# Reading an antibody interface with ycf53

The target, the uncharacterized protein ycf53 from Cyanidium caldarium: MNRIRFISLILNLDSCDSNIQEYSRLAYVHDLNKLMDENFVSLLLIILKLAKNSKRLQPTYHNVYLFNLLKSYALSEIDGYVLGHFSRGFVNTLMHYKNAQYETLESLLSANNFFEANKFTQQILLELAGEQSKQRNWMYFTDVHSINHQSVSDLNHLWELYSQGNFGFSIQKRIWISVNKNWKKFWKKIGWINSNSKWLKYPGEFMWAVNAPPGHLPLFNQLRGVYVLEFIFDYYL

The starting antibody Fv, with its heavy and light variable domains: VH: QVQLVQSGAEVKKPGASVKVSCETSGYTFTQYGISWVRQAPGHGLEWMGWIDAWYGVTNYAQKLQGRVTMTTDTSTSTAYMELRSLRSDDTAVYYCARDLFFTMNDFDYWGQGTLVTVSS VL: DIQMTQSPSSVSASVGDRVTITCRASQGISSWLAWFQHKPGKAPKLLIYSASSLQSGVPSRFSGSGSGTDFTLTISSLQPEDFATYYCQQYQLYPLTFGQGTRLEIK

The two are predicted to dock like this:
Amino acid sequence: MNRIRFISLILNLDSCDSNIQEYSRLAYVHDLNKLMDENFVSLLLIILKLAKNSKRLQPTYHNVYLFNLLKSYALSEIDGYVLGHFSRGFVNTLMHYKNAQYETLESLLSANNFFEANKFTQQILLELAGEQSKQRNWMYFTDVHSINHQSVSDLNHLWELYSQGNFGFSIQKRIWISVNKNWKKFWKKIGWINSNSKWLKYPGEFMWAVNAPPGHLPLFNQLRGVYVLEFIFDYYL
Amino acid sequence: QVQLVQSGAEVKKPGASVKVSCETSGYTFTQYGISWVRQAPGHGLEWMGWIDAWYGVTNYAQKLQGRVTMTTDTSTSTAYMELRSLRSDDTAVYYCARDLFFTMNDFDYWGQGTLVTVSS
Amino acid sequence: DIQMTQSPSSVSASVGDRVTITCRASQGISSWLAWFQHKPGKAPKLLIYSASSLQSGVPSRFSGSGSGTDFTLTISSLQPEDFATYYCQQYQLYPLTFGQGTRLEIK
Repeated sequence: MNRIRFISLILNLDSCDSNIQEYSRLAYVHDLNKLMDENFVSLLLIILKLAKNSKRLQPTYHNVYLFNLLKSYALSEIDGYVLGHFSRGFVNTLMHYKNAQYETLESLLSANNFFEANKFTQQILLELAGEQSKQRNWMYFTDVHSINHQSVSDLNHLWELYSQGNFGFSIQKRIWISVNKNWKKFWKKIGWINSNSKWLKYPGEFMWAVNAPPGHLPLFNQLRGVYVLEFIFDYYL
Repeated sequence: QVQLVQSGAEVKKPGASVKVSCETSGYTFTQYGISWVRQAPGHGLEWMGWIDAWYGVTNYAQKLQGRVTMTTDTSTSTAYMELRSLRSDDTAVYYCARDLFFTMNDFDYWGQGTLVTVSS
Repeated sequence: DIQMTQSPSSVSASVGDRVTITCRASQGISSWLAWFQHKPGKAPKLLIYSASSLQSGVPSRFSGSGSGTDFTLTISSLQPEDFATYYCQQYQLYPLTFGQGTRLEIK
């Protein structure tokens, strides 16, 4: 892979994108190690800053991963200055999310801290559902109606992008539909119950890594009923 | 104020059954579970299992599987634990504790305990 | 099943002493360990969760540390109300298991 191909991938400008095979994570690391020097890292960061200002750049599985990887090579003062323009987070910056809490959520996800990202997602949902849900520390089934559609969509988008499409309510919805909306089959398929149909013990028996079953995260306390989750699937996604 | 109040002490013969109640107040019963823990004289604490109040889903310790039944009554906000085919080594103080599931500070509130004595 | 082994089984101490109780898991449990205080005739009380997080309403003289298989509860300055039996409990996986207990007695 050459430097022009890297620029094309990180900017999502490849006109043949519909036919691009998924590039392995090891291949990205290997190609970056082979092509990176201080000047190319700085050039890529400057190009990304300019692309965000033009509003042509949309976050993708590829450029989210590449941006995080690129940050690990950034060593110069100019790299630090350019990265400062993404201090709210790469996806937050590109999508202009209004909720400041999504900056914290993105920071946790970008660090692969799925345990804390899951906890924080629960806090965000409670606050979006209103003061009563926040005070109770759980969401009564009618409270879900107070959450605006865009807030759920934005939260889910962060989960999808930082998990390479493995996590998020949208992934859970797709799996739920694939089992004909059968909740027990759904829970088994996303790995919330084991092969013996026993619930996993929170937090130690859950997997806090991207190699977990598809749809494993974010968690939802389904032992309080499925209405809230079903409503999110049916009406917000 | 969260409170768990258990039924009184019981004396049983080997082979009998016992049903201990745990009446809850000060919180929304259906939004939490109940774990049962016992302590035999001179021994430590032993987890017996839990029940969720919304679905009635249970998870029993393997050594008690087949002898224990946990139930709830949402109309009275009460959890029950029934232990059958009692043996002398089932003599213990039985506790209920609130179980939050999906949190790390489970067992935040406990009942006062119920002494069950199994003797011939 | 994960076995939890506490030591010592009992300790005699005076008010103001620093006391340390240890707990060892038979396999790795990350930080998924709680400490409980139990006084005769009363319900157990949660002190520490996640190995080191202090439960609300618990005095700051209680602290916990450790990860993996080896864990410690420390009482920095023993008070008269601290004489009790202390239990560690793992919640890495079911079945939930407790240590045998450590009895803390007044000297």

The site on ycf53 consists mostly of loops. One stretch mixes aromatic W199, Y202 and F206 with charged K198, K201 and E205. Another runs from L219 through N221, L223 and R224 to G225. Loop residue W138 and helix residues F115, K119, W187 and V226 also line the site.

All structures and binding outcomes here are predicted rather than measured. Numbering runs sequentially along each chain, without an antibody numbering scheme. Antibody residues are marked heavy or light, and all others belong to the target. Each step is compared with the current lead, the best design up to that point.

## Loops of the heavy and light chains

Q: True or false: heavy M to I at position 104, with light Q to H at position 92, strengthens predicted binding?

A: False; predicted binding gets weaker. The mutations lie in CDR-H3 and CDR-L3, respectively. Neither this variant nor the starting design can be placed reliably on the target, so contacts offer no explanation. The starting design remains the current lead.

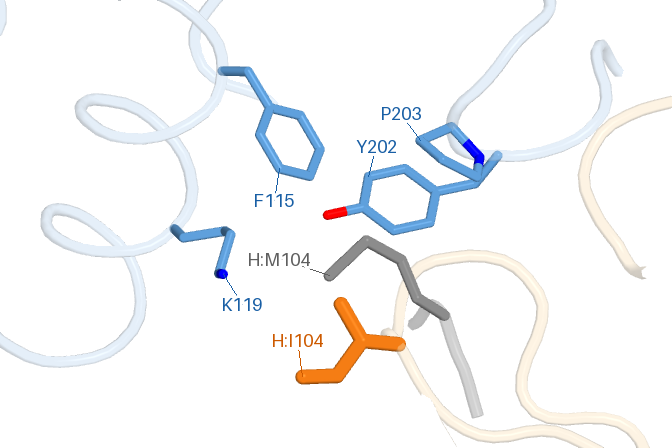
Heavy M (gray) to I (orange) at position 104, with target F115, K119, Y202 and P203 in blue. In every panel, a dashed line is a polar contact in that particular model; a bond that most other predictions lack is treated as absent in the text.

Q: Where does heavy T to L at position 28, with heavy W to Y at position 50, belong: stronger binder, weaker binder, or no change?

A: A far stronger binder, by prediction. The antibody now has a credible position on the target. In CDR-H1, heavy L28 rests against W138. In CDR-H2, heavy Y50 lies against W199 and hydrogen-bonds to its backbone. Leucine plausibly suits the nonpolar face of a tryptophan, while tyrosine offers both a ring and a hydroxyl. Neither mutation can be credited alone, and both are carried forward.

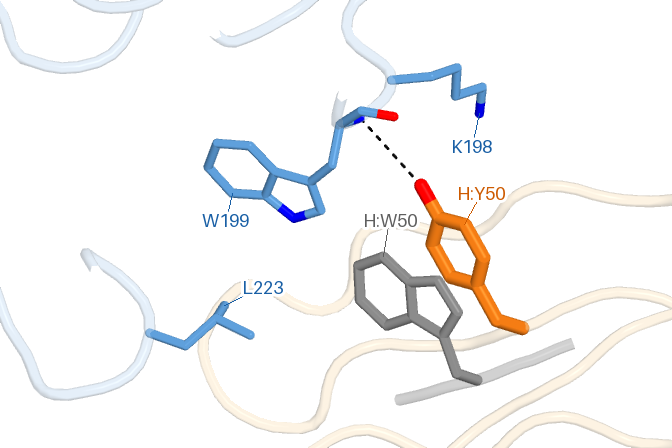
Heavy W to Y at position 50, with target K198, W199 and L223.

## CDR-H2 and the target's tryptophans

Q: Which word fits predicted binding after heavy Y to W at position 55: stronger or weaker?

A: Neither; about equal. Heavy Y55 sits against W187 and W199. Tryptophan keeps both, reaches W183, Q222 and V226, and hydrogen-bonds to the Q222 backbone. The wider contact brings no clear advantage, so tyrosine stays.

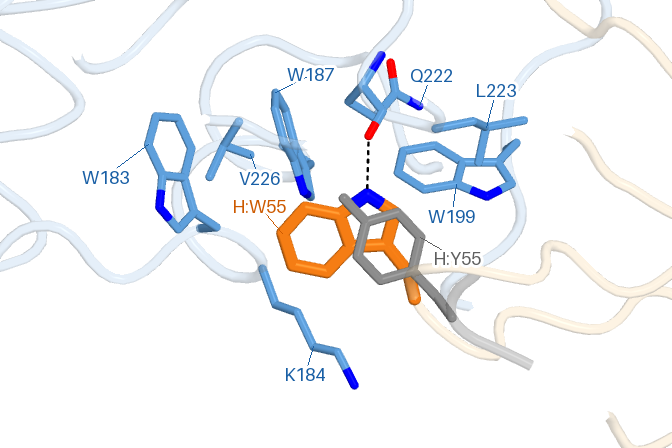
Heavy Y to W at position 55, with target W183, W187, W199, Q222 and V226.

Q: Is heavy Y to F at position 55 deleterious to modelled binding?

A: No, it is predicted to be neutral. Phenylalanine still meets W187 and W199 and adds L223 and V226, while heavy Q31 and heavy L100 gain hydrogen bonds to R224. The tyrosine hydroxyl appears dispensable, but the current lead is unchanged.

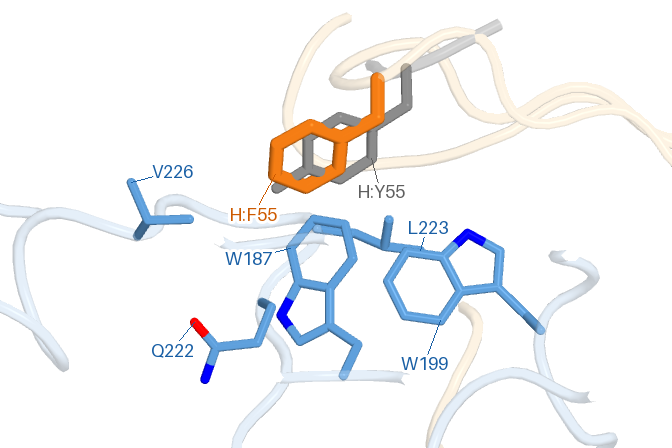
Heavy Y to F at position 55, with target W187, W199, L223 and V226.

Q: True or false: heavy Y to L at position 55 strengthens predicted binding?

A: False; computed binding weakens. Leucine also touches W187 and W199, but heavy Y50 loses its packing against W199 and heavy M104 leaves F115, although other contacts form. Together, the variants at heavy position 55 suggest that a flat aromatic ring suits these tryptophans better than a branched chain. Tyrosine is kept.

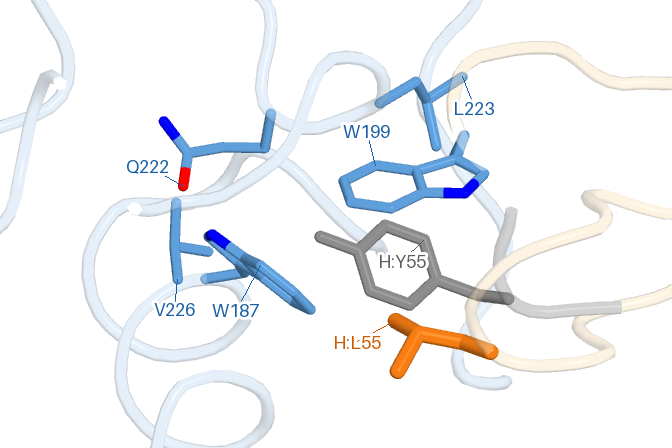
Heavy Y to L at position 55, with target W187 and W199.

## Around target E205 and the N221 loop

Q: Which bin takes light L to G at position 93: stronger binder, weaker binder, or no change?

A: Stronger binder, as modelled. In CDR-L3, light L93 lies against E205, whereas glycine only grazes K201 and E205. Removing a greasy side chain from beside a charged one may help, though no new contact accounts for the gain. Light G93 joins the current lead.

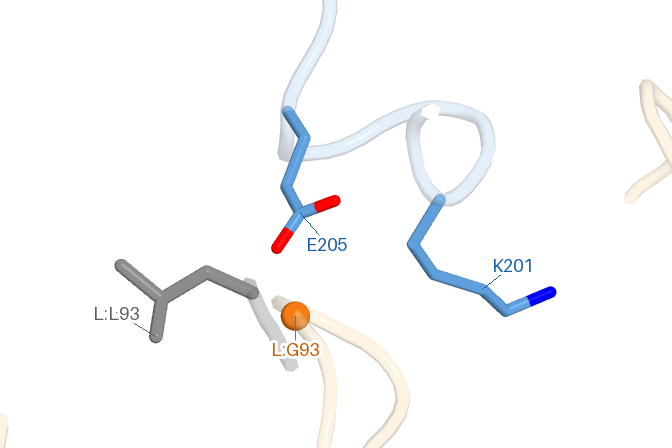
Light L to G at position 93, with target K201 and E205.

Q: Is binding expected to be stronger or weaker with heavy W to I at position 54?

A: Neither; the prediction is about equal. Heavy W54, in CDR-H2, only brushes G225 and V226, while isoleucine settles against L223. A smaller hydrophobic side chain seems sufficient here, but the mutation is not adopted.

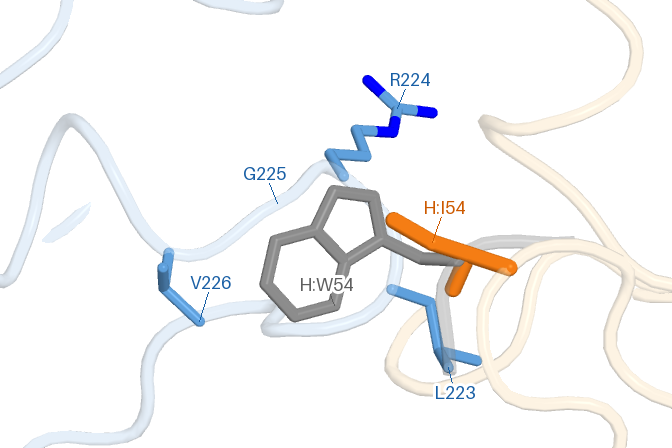
Heavy W to I at position 54, with target L223, G225 and V226.

Q: Is heavy F to S at position 102 deleterious to predicted binding?

A: Yes, it is deleterious in the model. Heavy F102, in CDR-H3, nestles against W199, F206 and N221. Serine still touches N221 and hydrogen-bonds to it and to R224, but gives up both aromatic partners. The polar bonds apparently cannot replace that hydrophobic packing, so phenylalanine stays.

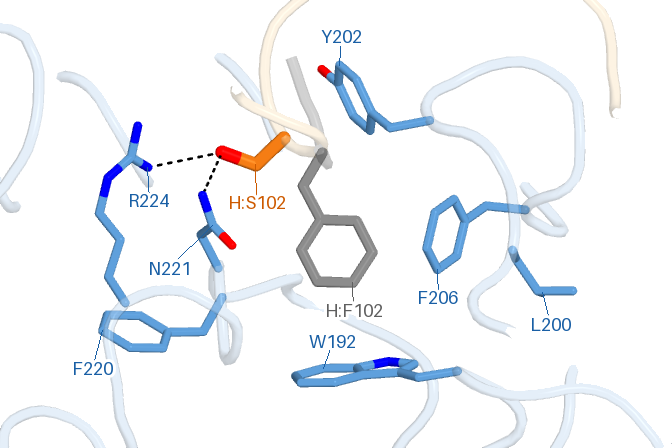
Heavy F to S at position 102, with target F206, N221 and R224.

## Along the target loops from K198 to G225

Q: True or false: heavy N to E at position 59, with light G to E at position 93, improves predicted binding?

A: False; binding is expected to weaken. Heavy N59, in CDR-H2, rests against K198, but its replacement hardly reaches K198 or W199 and forms no salt bridge. Light E93 presses against E205, and the backbone of light Y94 loses its hydrogen bond to that residue. Repulsion between the glutamates is plausible, though either mutation could be responsible. Neither is kept.

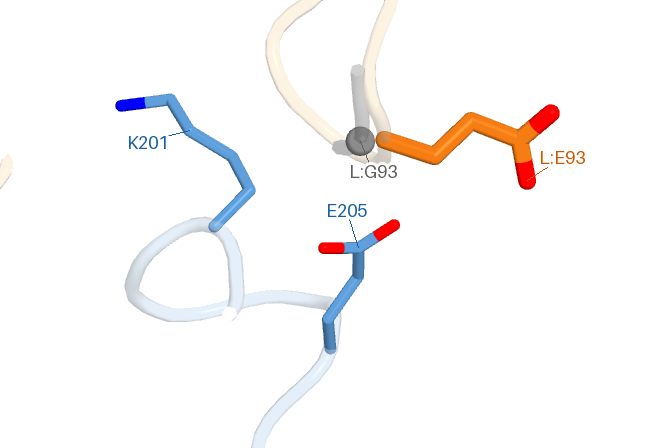
Light G to E at position 93, with target K201 and E205.

Q: How would you sort heavy Y to R at position 50, with heavy M to Q at position 104: stronger, weaker, or no change?

A: Essentially no change in predicted binding. Heavy R50 lacks the tyrosine's hydrogen bond and only skims W199 and L223. Heavy M104 contacts F115, Y202 and P203, whereas glutamine keeps only P203. New hydrogen bonds, from heavy Y55 to the Q222 backbone and from heavy T58 to K198, may offset these losses. The current lead stands.

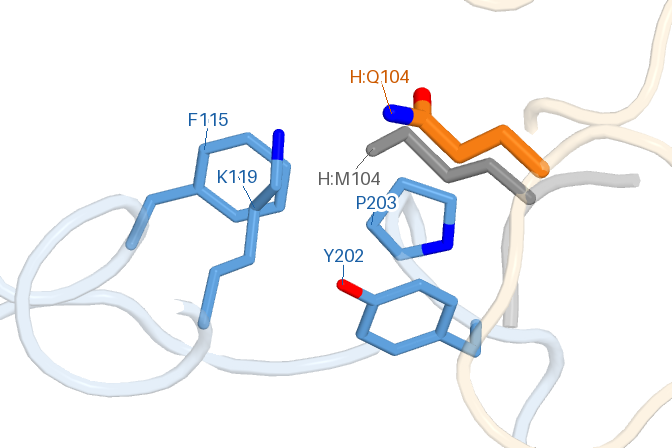
Heavy M to Q at position 104, with target F115, Y202 and P203.

Q: Stronger or weaker: which describes modelled binding with heavy W to E at position 54?

A: Weaker, by prediction. The tryptophan's glancing contact with G225 and V226 gives way to an equally faint one with L223, and heavy M104 loses its packing against P203. Since isoleucine is tolerated, the likely cost is placing a charge beside a nonpolar patch. Tryptophan is retained.

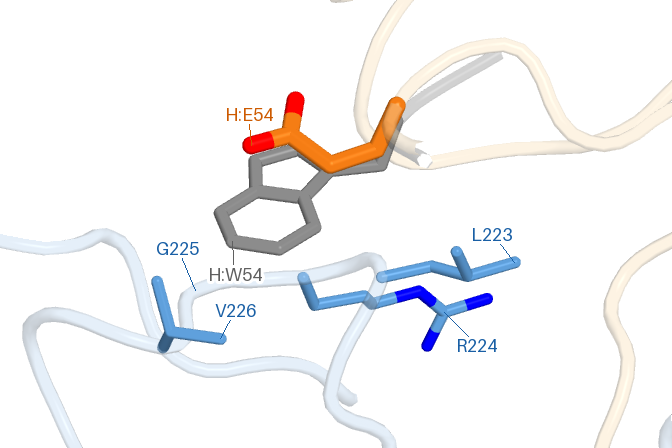
Heavy W to E at position 54, with target L223, R224, G225 and V226.

## CDR-H3 and its surroundings

Q: Is heavy M to E at position 104, with light G to Q at position 93, deleterious to computed binding?

A: No; it is predicted to be advantageous. Heavy E104 gives up methionine's contacts with F115 and P203, keeps Y202, and forms a salt bridge with K119. Light Q93 lies against E205, which glycine scarcely reaches, without bringing a like charge. Light Q92 also gains a backbone-to-backbone hydrogen bond with E205, and heavy W54 meets L223. Better matching of charge and polarity may explain the gain, though the mutations are not tested separately. Both enter the current lead.

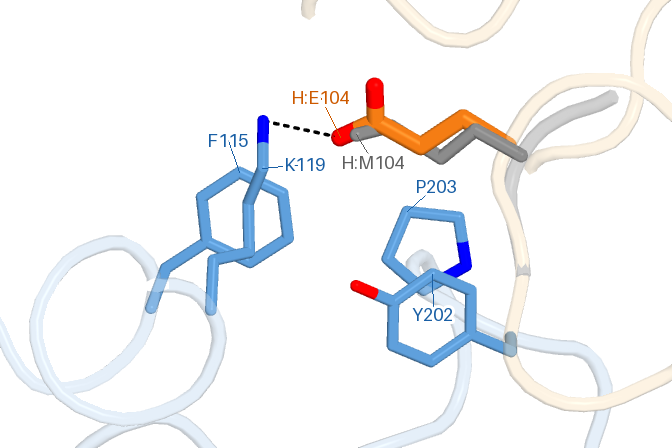
Heavy M to E at position 104, with target F115, K119, Y202 and P203.

Q: True or false: heavy T to K at position 103 strengthens predicted binding?

A: Probably false; modelled binding is likely weaker. Heavy T103 makes only slight contact with Y202. Lysine hydrogen-bonds to N137, but the heavy F101 backbone loses its bond to N221, heavy F102 trades W199 for L223, and heavy W54 leaves L223. The new bond may come at the cost of shifting the loop. Threonine stays.

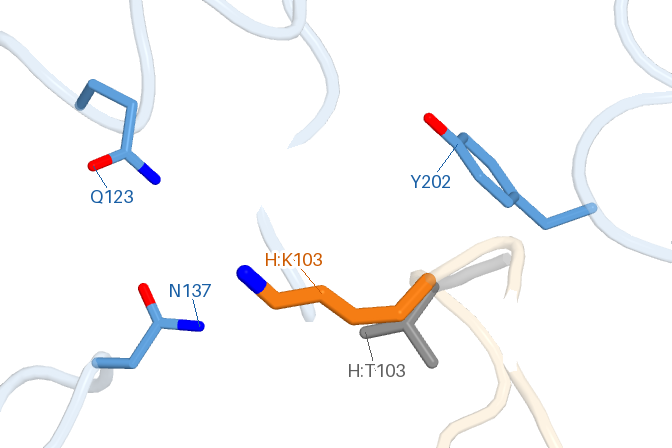
Heavy T to K at position 103, with target Q123, N137 and Y202.

Q: Which bin fits heavy T to A at position 30, with heavy F to M at position 102: stronger, weaker, or no change?

A: No appreciable change is predicted. Heavy position 30, in CDR-H1, is peripheral either way, grazing L223 before and R224 after. Heavy M102 keeps F206 and exchanges W199 and N221 for W192 and L223. Unlike serine, methionine seems to supply enough hydrophobic bulk, although it is tested only in this pair. Neither mutation is carried forward.

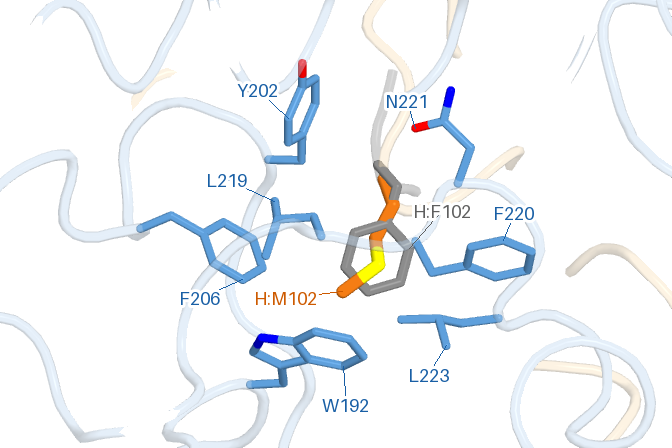
Heavy F to M at position 102, with target W192, F206, N221 and L223.

## The whole interface

The best design overall differs from the start by heavy L28, heavy Y50, heavy E104 and light Q93. It is predicted to bind far better than the start, with moderate confidence in the modelled interface.

Its sequence: VH: QVQLVQSGAEVKKPGASVKVSCETSGYLFTQYGISWVRQAPGHGLEWMGYIDAWYGVTNYAQKLQGRVTMTTDTSTSTAYMELRSLRSDDTAVYYCARDLFFTENDFDYWGQGTLVTVSS VL: DIQMTQSPSSVSASVGDRVTITCRASQGISSWLAWFQHKPGKAPKLLIYSASSLQSGVPSRFSGSGSGTDFTLTISSLQPEDFATYYCQQYQQYPLTFGQGTRLEIK

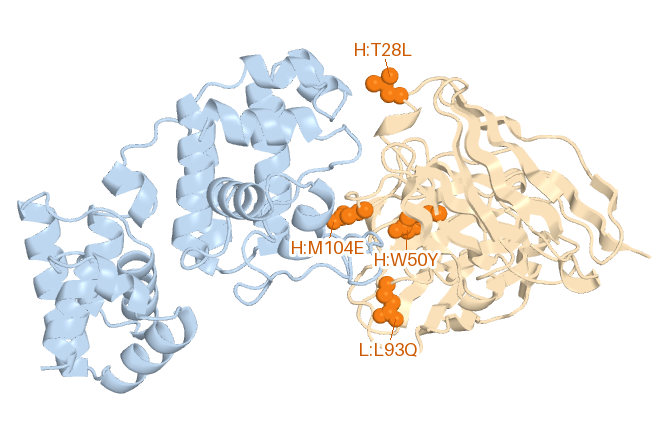
The final complex, with the target pale blue, the antibody pale orange and side chains that differ from the start as orange spheres.

The predictions favor hydrophobic packing around target W199, F206 and L223: an aromatic ring at heavy 55, a bulky nonpolar side chain at heavy 102 and a hydrophobic one at heavy 54. Heavy L28 against W138 and heavy Y50 against W199 are favored as a pair.

Around that core, the predictions favor complementary polar groups. Heavy E104 pairs with K119 and heavy D106 with K201, while neutral light Q93 and the neighboring backbone meet E205.

They argue against leucine at heavy 55 or light 93, serine at heavy 102, glutamate at heavy 54, glutamates together at heavy 59 and light 93, and probably lysine at heavy 103. Extra contacts alone do not ensure better predicted binding, especially when existing packing or backbone hydrogen bonds are lost in exchange.